Engineer: The surface this nanobody covers is a patch of helices and strands, with a little loop, on a Pseudomonas antibiotic biosynthesis monooxygenase.

The target sequence is: MTLSPTFTSLASLRARNGRSEELGERLLALVEPARRIEGCISHEVLRAPDDPDLWLLQGCWANQAALEHYCDGTCGQCLADVLQGTLVLEARYFTDHA

The starting binder is: EVQLVESGGGLVQPGGSLRLSCAASGFTSSVLQYGWFRQAPGQEREFVALILWGGGYTDYSDSAKGRFTISRDNAKNTVYLQMNSLKPEDTGVYFCAASSVYRPDEIPPADFYWGQGTQVTVSS

Structure prediction before any mutation:
């Protein structure tokens, strides 16, 4: 059985004290632009169930070019803008290829 | 295991240029940020330049602005520092650093991985 290759991304962002709801709103605004990228299978914002200050941006991409476009293009710029603001205490980013 | 390997250092005259490279390997997650730091003998390591993965943000120390450019090649897991208009005060060991974590209030973050450094000497 041959599986289609998939590429995943996960950004983990921790809100500064008292800023979690605003961070969530800013991250939610990034979802539709990411979904418009050719090759985007899915892109979602989730709030961590056990940590109200922790937000997750998850993506699934059809190929490496789509993931690179997400990472190096408009979405990377938008995420950097969120990181530069007053909303985020820390961020982590993971990618994988299954 | 995580490794960062710097190269491109050397001896150069004032006004000259060097291009430093840092090849990263062994990371199990994406590198979110790369940095270059430098250290003169008897001094603490000082910030030179920072780039976030995704290309949207770079930052430079006051002494580096306008003369140095940080860049990256994510396909090769490599970060570069182009240093132009070099001055004797730029002399030192230049360290590459990388982390999968960005914290705007803590640069460098405690969980940076560091290279062993490459010597840059600017002298007549």
């Amino acid at each position: 059985m041959t599986l289609s290759p998939t590429f995943t991304s996960l950004a983990s962002l921790r809100a500064r004290n008292g800023r979690s709801e605003e961070l969530g709103e800013r991250l939610l605004a990034l979802v539709e632009p990411a979904r418009r990228i050719e090759g985007c299978i899915s892109h979602e914002v989730l709030r961590a169930p056990d940590d109200p200050d922790l937000w997750l941006l998850q993506g699934c991409w059809a190929n490496q070019a789509a993931l690179e476009h997400y990472c190096d293009g408009t979405c990377g710029q938008c995420l950097a803008d969120v990181l530069q603001g007053t909303l985020v205490l820390e961020a982590r980013y993971f990618t994988d290829h299954a | 295991e995580v490794q960062l390997v710097e190269s491109g250092g050397g001896l150069v005259q004032p006004g000259g240029s060097l291009r430093l490279s840092c090849a990263a390997s062994g990371f199990t997650s994406s590198v979110l940020q790369y940095g270059w730091f430098r250290q003169a003998p008897g001094q603490e390591r000082e910030f030179v330049a920072l780039i976030l993965w995704g290309g949207g943000y770079t930052d430079y120390s006051d002494s580096a602005k306008g003369r140095f450019t940080i860049s990256r090649d994510n396909a090769k897991n490599t970060v570069y520092l182009q240093m132009n208009s070099l001055k004797p005060e730029d002399t030192g060991v230049y360290f590459c650093a990388a982390s999968s974590v960005y914290r705007p209030d803590e640069i460098p973050p405690a969980d940076f991985y560091w290279g062993q450094g490459t010597q840059v000497t600017v002298s007549s």

How do they meet?

Analyst: All structures and binding effects here are computed predictions, not experimental findings. The binder's CDR1 and CDR3 loops lie along the target strand from Glu90 to Thr95, while CDR2 reaches the helical surface around target Cys71 and Gln84. Numbering runs sequentially along each chain, without an antibody scheme. Every replacement is made in the best binder so far, the incumbent.

Engineer: Binder Ser29, in CDR1, rests against target Phe94. I need a design at least as good as the incumbent. Does S29E clear that bar?

Analyst: Yes, it roughly matches it in the predictions, but is not kept. The glutamate retains the contact and adds a salt bridge to target Arg92, which may only repay the cost of stripping water from the charges.

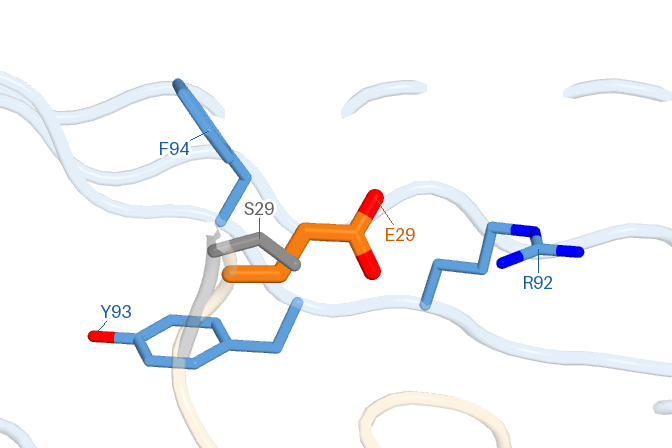
S29E is shown with the old side chain gray, the new one orange, and target Arg92, Tyr93 and Phe94 blue. These views use one predicted model apiece and draw its polar contacts as dashes; the description keeps to bonds found in a majority of the models.

Engineer: Binder Trp53, in CDR2, lies against target Cys71 and Tyr93. Predict the consequence of W53F for target engagement.

Analyst: Probably no change in modelled engagement, so tryptophan stays. Phenylalanine touches target Leu79 and Tyr93. Binder Ser100 gains a backbone hydrogen bond with target Tyr93, while binder Leu32 loses target Ala91. These shifts may cancel.

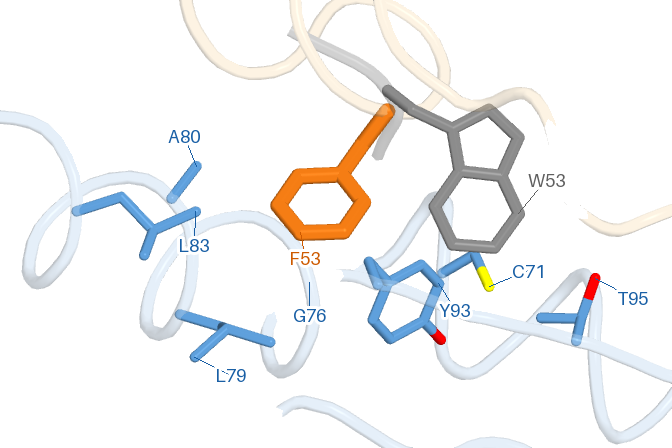
W53F is shown among target residues including Cys71, Leu79 and Tyr93.

Engineer: Binder Asp105, in CDR3, forms a salt bridge with target Arg16. Should D105Q be considered a gain-of-binding variant?

Analyst: No, it is predicted to lose binding. The binder can no longer be placed reliably, so new contacts are unknown. Neutral glutamine cannot form the salt bridge, which likely helps anchor the loop.

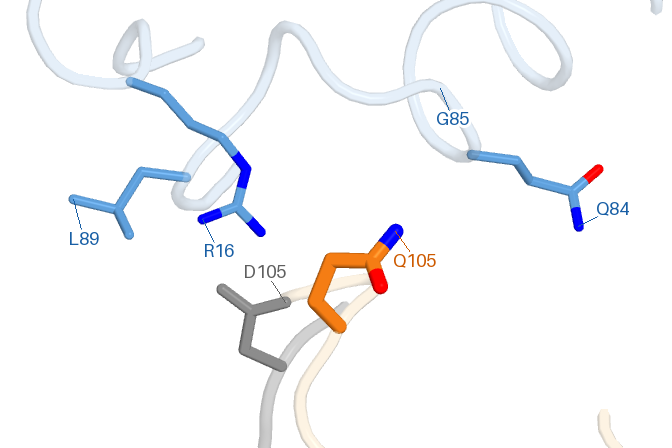
D105Q is shown with target Arg16, Gln84, Gly85 and Leu89.

Engineer: Binder Gly56, in CDR2, grazes target Gln77 and Gln84, and binder Asp105 pairs with target Arg16. Would G56L/D105Q strengthen the grip?

Analyst: No, it weakens the predicted grip, and the binder's position is again uncertain. D105Q does that alone, so the leucine's effect cannot be separated.

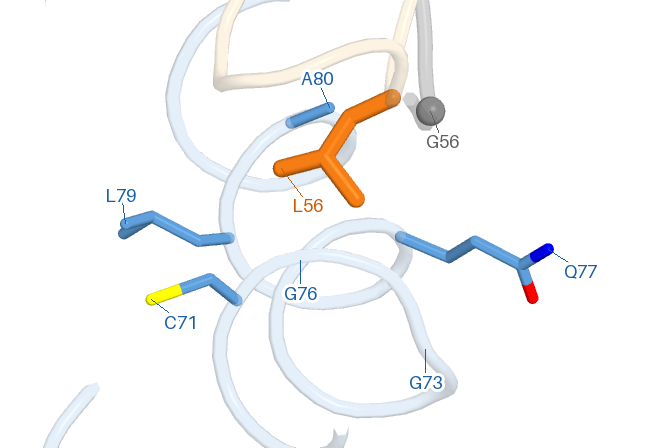
G56L, laid onto the earlier design's pose, is shown near target Gly76, Gln77 and Ala80.

Engineer: Binder Tyr57, also in CDR2, leans on target Gln84. Is Y57S at least as good as the incumbent?

Analyst: Yes, it is predicted to surpass it and becomes the incumbent. Serine hydrogen-bonds to that glutamine. A small polar side chain may suit this polar stretch of helix better than a bulky ring.

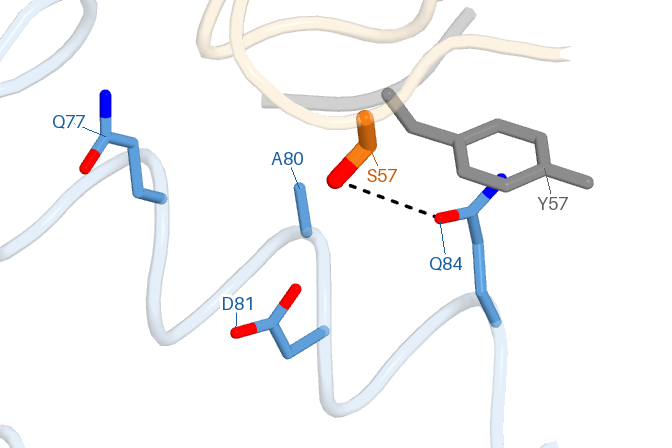
Y57S is shown with target Gln77, Ala80, Asp81 and Gln84.

Engineer: Binder Tyr102, in CDR3, touches target Leu83 and shares a backbone hydrogen bond with target Ala91. What does Y102F do to engagement?

Analyst: Weaker engagement is expected. Phenylalanine keeps those contacts and adds target Gln84, but binder Leu32 loses target Ala91. Removing the hydroxyl may subtly alter how the loops sit.

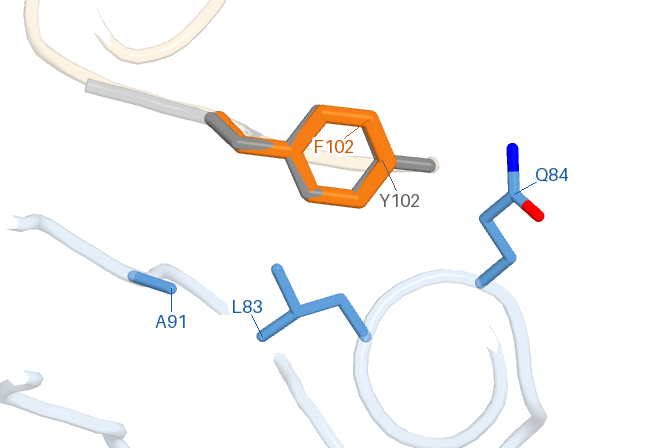
Y102F is shown with target Leu83, Gln84 and Ala91.

Engineer: Binder Val101, in CDR3, contacts target Glu90 and Arg92. Does V101W count as a gain of binding?

Analyst: Yes, it gains predicted binding and is carried forward. Tryptophan touches only target Arg92, and binder Arg103 no longer sits near that like charge. Binder Ser29 trades target Phe94 for a hydrogen bond to Thr95, while binder Leu32 and Leu52 gain target Leu83 and Ala80, respectively. The larger side chain may reseat the whole interface.

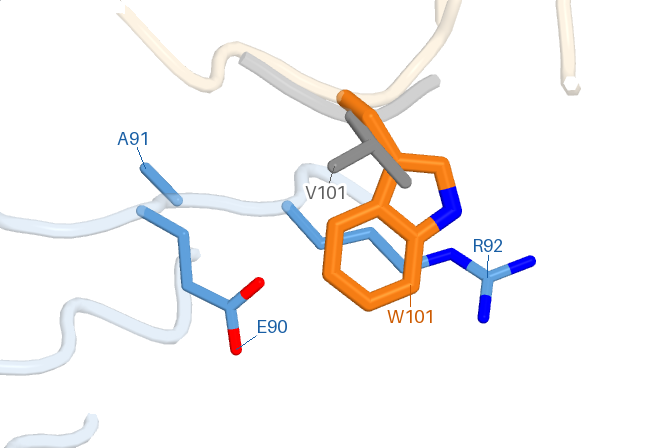
V101W is shown with target Glu90, Ala91 and Arg92.

Engineer: Binder Gly56 now makes a backbone hydrogen bond to target Gln77, and binder Trp101 lies on target Arg92. Would G56S/W101I tighten the grip?

Analyst: No, the modelled grip is far weaker. Serine only brushes target Gln77, isoleucine touches target Glu90 and Arg92, and binder Leu32 loses target Leu83 and Tyr93. The loop may need glycine's flexibility, but neither replacement can be blamed alone.

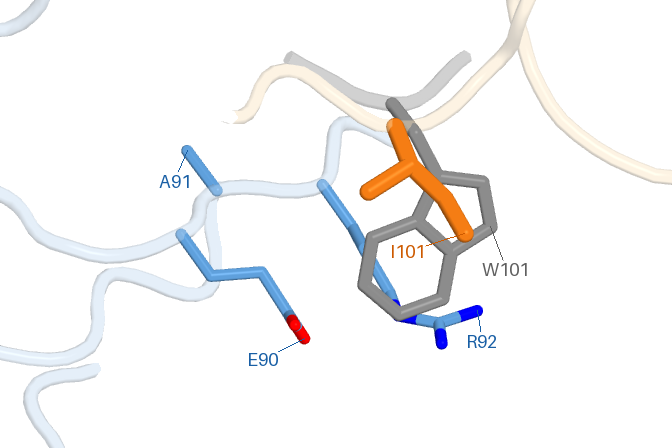
W101I is shown with target Glu90, Ala91 and Arg92.

Engineer: With Trp101 beside it, binder Tyr102 still meets target Leu83 and Ala91. Does Y102F clear the incumbent's bar in this setting?

Analyst: No, it is predicted to fall short. Its own contacts survive, but binder Leu32 loses target Leu83 and Ala91. The repeated result suggests the hydroxyl matters, although no direct partner for it is evident.

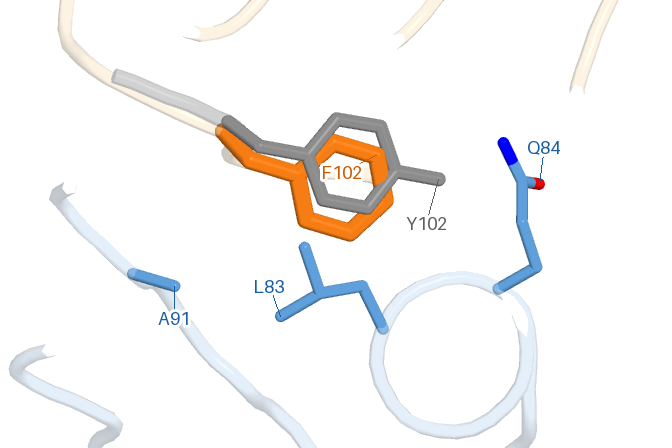
Y102F is shown beside target Leu83, Gln84 and Ala91.

Engineer: In CDR1, binder Ser29 touches and hydrogen-bonds to target Thr95, while binder Gln33 has no lasting contact. Predict the consequence of S29L/Q33L.

Analyst: Probably stronger engagement, by the predictions, and both join the incumbent. Binder Leu29 nestles among target Phe7, Gln64, Glu68 and Thr95, while binder Leu33 stays off the interface. The added packing is a plausible cause, though the pair shares the credit.

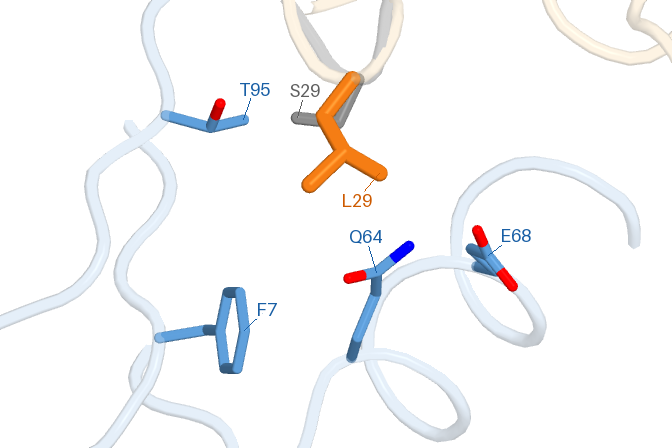
S29L is shown with target Phe7, Gln64, Glu68 and Thr95.

Engineer: Binder Leu29 occupies that niche, and binder Trp101 rests on target Arg92. Is L29F/W101I a gain-of-binding variant?

Analyst: No, the computed loss is large. Phenylalanine gains target Leu67 but loses Phe7 and Thr95, while isoleucine keeps target Arg92. Binder Ser30 loses its bond to the backbone of target Thr95. The ring may displace CDR1, but its effect is not isolated.

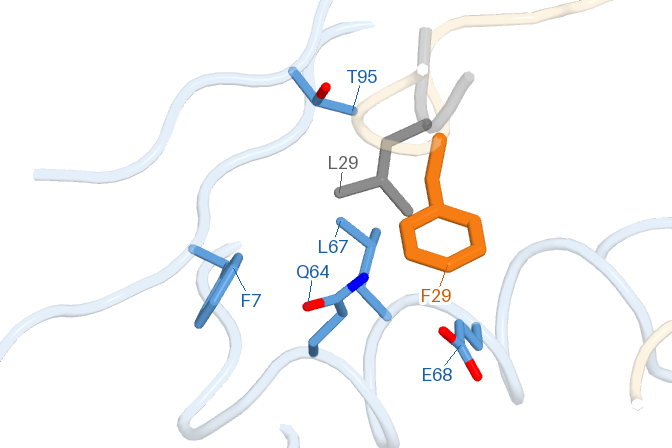
L29F is shown with target Phe7, Gln64, Leu67, Glu68 and Thr95.

Engineer: Binder Pro109, in CDR3, makes no consistent target contact. Would P109E strengthen the grip?

Analyst: No, it greatly weakens the predicted grip. Glutamate finds no steady partner either, so contacts do not explain this. Proline's rigidity may support the loop's shape.

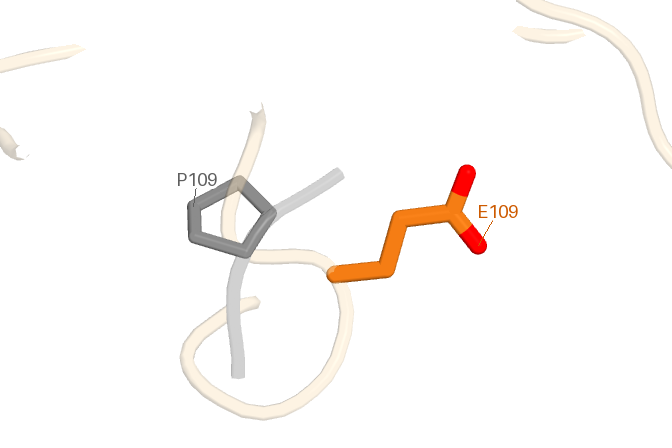
P109E is shown with the old binder laid onto the new pose and no target residue close enough to draw.

Engineer: Binder Trp101 contacts target Arg92, and binder Pro104 skims target Arg16, Leu83, Val88 and Leu89. Does W101D/P104M at least match the incumbent?

Analyst: No, it falls far short in the predictions, with no dependable placement. An acid offered to an arginine is no guarantee of a gain. Lost nonpolar packing, a looser CDR3 or both could be responsible.

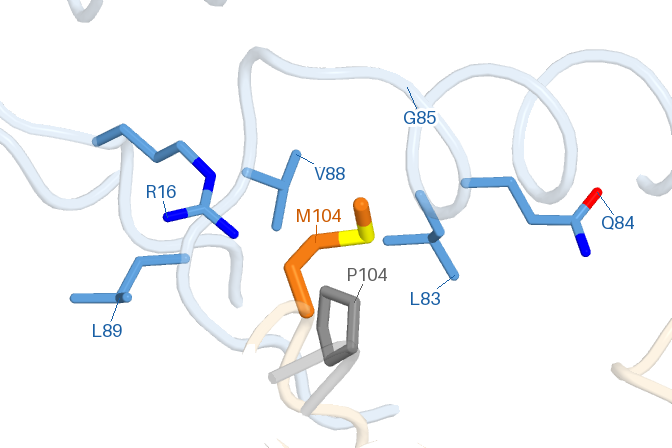
P104M is shown with target residues including Arg16, Leu83, Val88 and Leu89.

Engineer: W101V alone returns the binder residue on target Arg92 to its starting identity. What follows for engagement?

Analyst: Much weaker engagement is predicted. Valine touches target Glu90 and Arg92, and binder Arg103 again approaches the latter. Binder Leu29 leaves target Phe7, Gln64 and Glu68 for Phe94, suggesting that this CDR3 position influences where CDR1 settles.

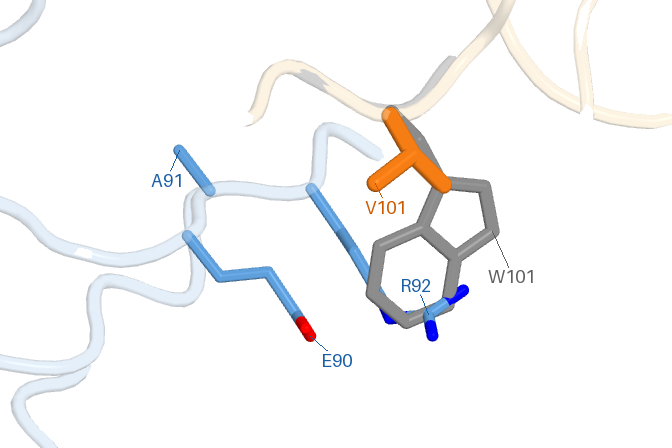
W101V is shown with target Glu90, Ala91 and Arg92.

Engineer: Binder Leu32 sits against target Leu83, Ala91 and Tyr93, and binder Thr58, in CDR2, makes a backbone hydrogen bond to target Gln84. Does L32G/T58H gain binding?

Analyst: No, it is expected to lose binding heavily, and no clear bound arrangement emerges. Glycine likely leaves a gap in a hydrophobic cluster, although the histidine may also hurt.

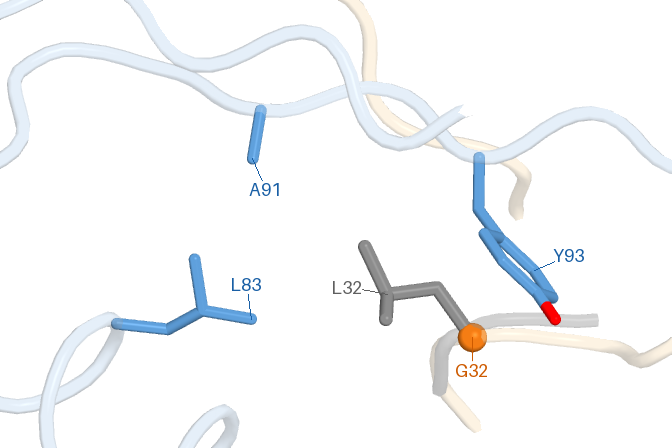
L32G, laid onto the earlier design's pose, is shown with target Leu83, Ala91 and Tyr93.

Engineer: Binder Trp101 lies on target Arg92, while binder Pro108, further along CDR3, has no stable contact. Would W101I/P108I strengthen the grip?

Analyst: Yes, it strengthens predicted binding and becomes the incumbent. Binder Ile101 keeps target Arg92, binder Ile108 stays off the target, and binder Arg103 moves near target Arg92 again. These contacts do not explain the gain. Since the other designs containing W101I fare badly, P108I may reshape the loop, or their accompanying replacements may cause those losses.

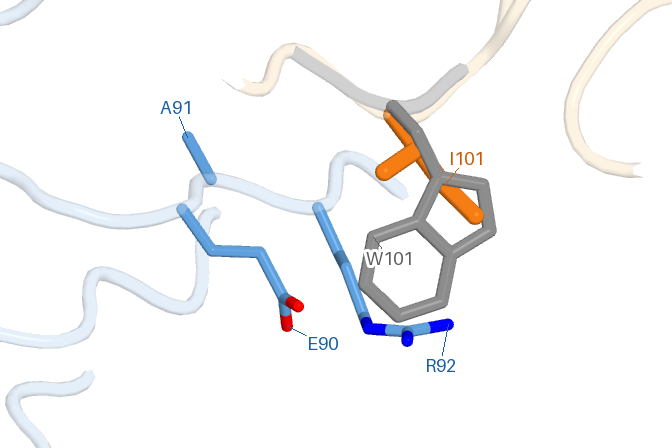
W101I is shown beside target Glu90, Ala91 and Arg92.

Engineer: Binder Gly54, in CDR2, lightly brushes target Cys71 and Asp72. Does G54K clear the bar?

Analyst: No, its computed binding falls short. Lysine contacts both and forms a salt bridge with the aspartate, and binder Trp53 gains a hydrogen bond to the backbone of target Cys71. Loop strain or the cost of immobilizing lysine may outweigh these additions.

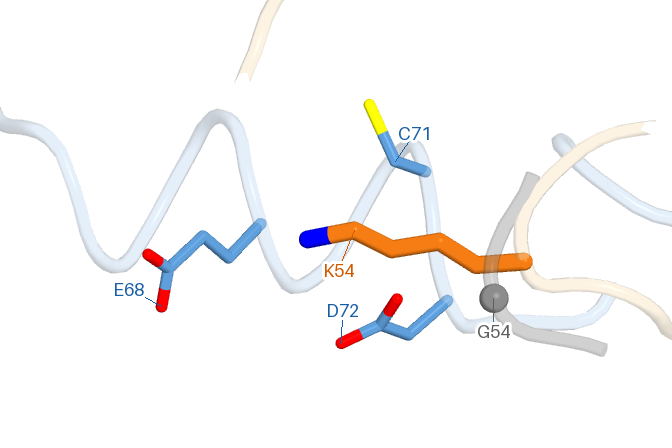
G54K is shown with target Glu68, Cys71 and Asp72.

Engineer: In CDR2, binder Leu52 presses on target Ala80 and Gln84, and binder Thr58 now just grazes that glutamine. Predict the consequence of L52A/T58S.

Analyst: Probably far weaker engagement, as modelled. Alanine scarcely reaches target Gln84, and serine holds no contact. Lost packing against the helix is the likeliest reason, though neither replacement is tested alone.

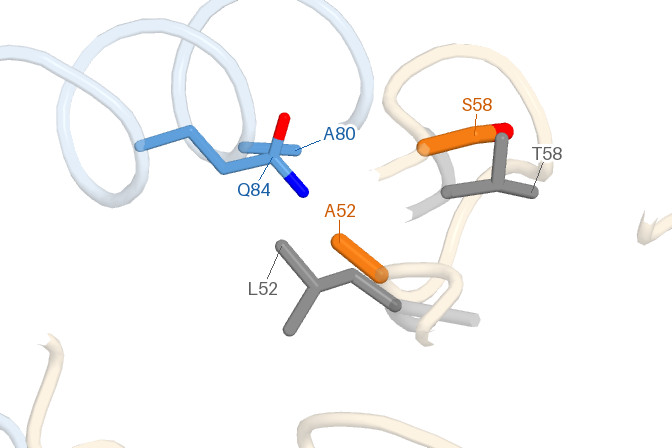
L52A/T58S is shown with target Ala80 and Gln84.

Engineer: Binder Ala110, in CDR3, has no persistent target contact. Should A110E be considered a gain-of-binding variant?

Analyst: No, predicted binding is about neutral, and the incumbent stays. Glutamate also holds no contact, so its charge may simply face water.

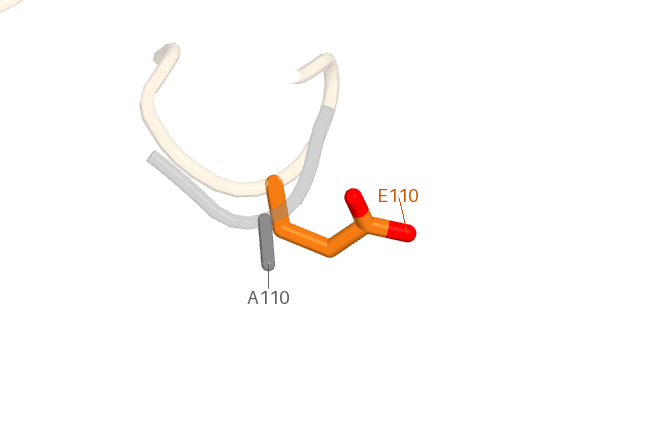
A110E is shown with no target residue near enough to draw.

Engineer: Which design comes out best overall?

Analyst: The one carrying S29L/Q33L/Y57S/V101I/P108I relative to the start. It is predicted to bind far better, with a confidently modelled interface.

Its sequence is: EVQLVESGGGLVQPGGSLRLSCAASGFTLSVLLYGWFRQAPGQEREFVALILWGGGSTDYSDSAKGRFTISRDNAKNTVYLQMNSLKPEDTGVYFCAASSIYRPDEIIPADFYWGQGTQVTVSS

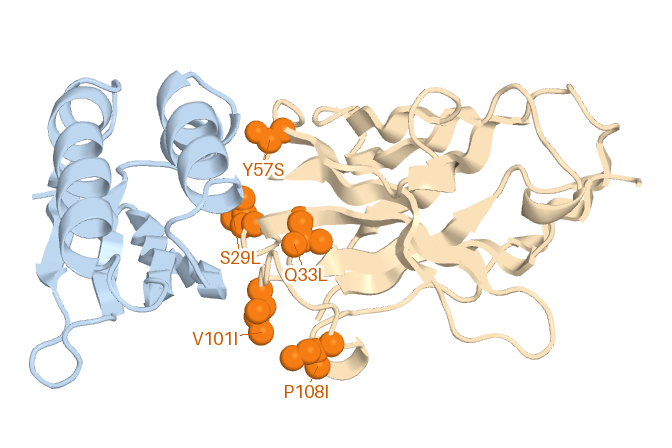
The whole final complex is shown with the target pale blue, the binder pale orange, and side chains that differ from the start as orange spheres.

Engineer: What does this target want from a binder?

Analyst: The predictions favor hydrogen bonds along the target strand, with nonpolar packing around them. Binder Ser100 and Tyr102 pair backbone to backbone with target Tyr93 and Ala91, and binder Ser30 bonds to target Thr95. Binder leucines at 29, 32 and 52 cover the patches around target Phe7, Leu83 and Ala80, though their support comes from paired replacements.

On the binder, the predictions also favor tryptophan or phenylalanine at 53, small polar serine at 57, tyrosine at 102, and aspartate at 105 facing target Arg16. Binder Arg103 supplies a salt bridge to target Glu90. Against target Arg92, binder position 101 suits a hydrophobic side chain larger than valine: tryptophan, or isoleucine together with Ile108.

They argue against neutralizing binder Asp105, removing the hydroxyl of binder Tyr102, or putting lysine at 54 or glutamate at 109, and probably against shrinking binder Leu32 or Leu52. An extra salt bridge does not by itself improve predicted binding here, and a loop residue can matter greatly without touching the target.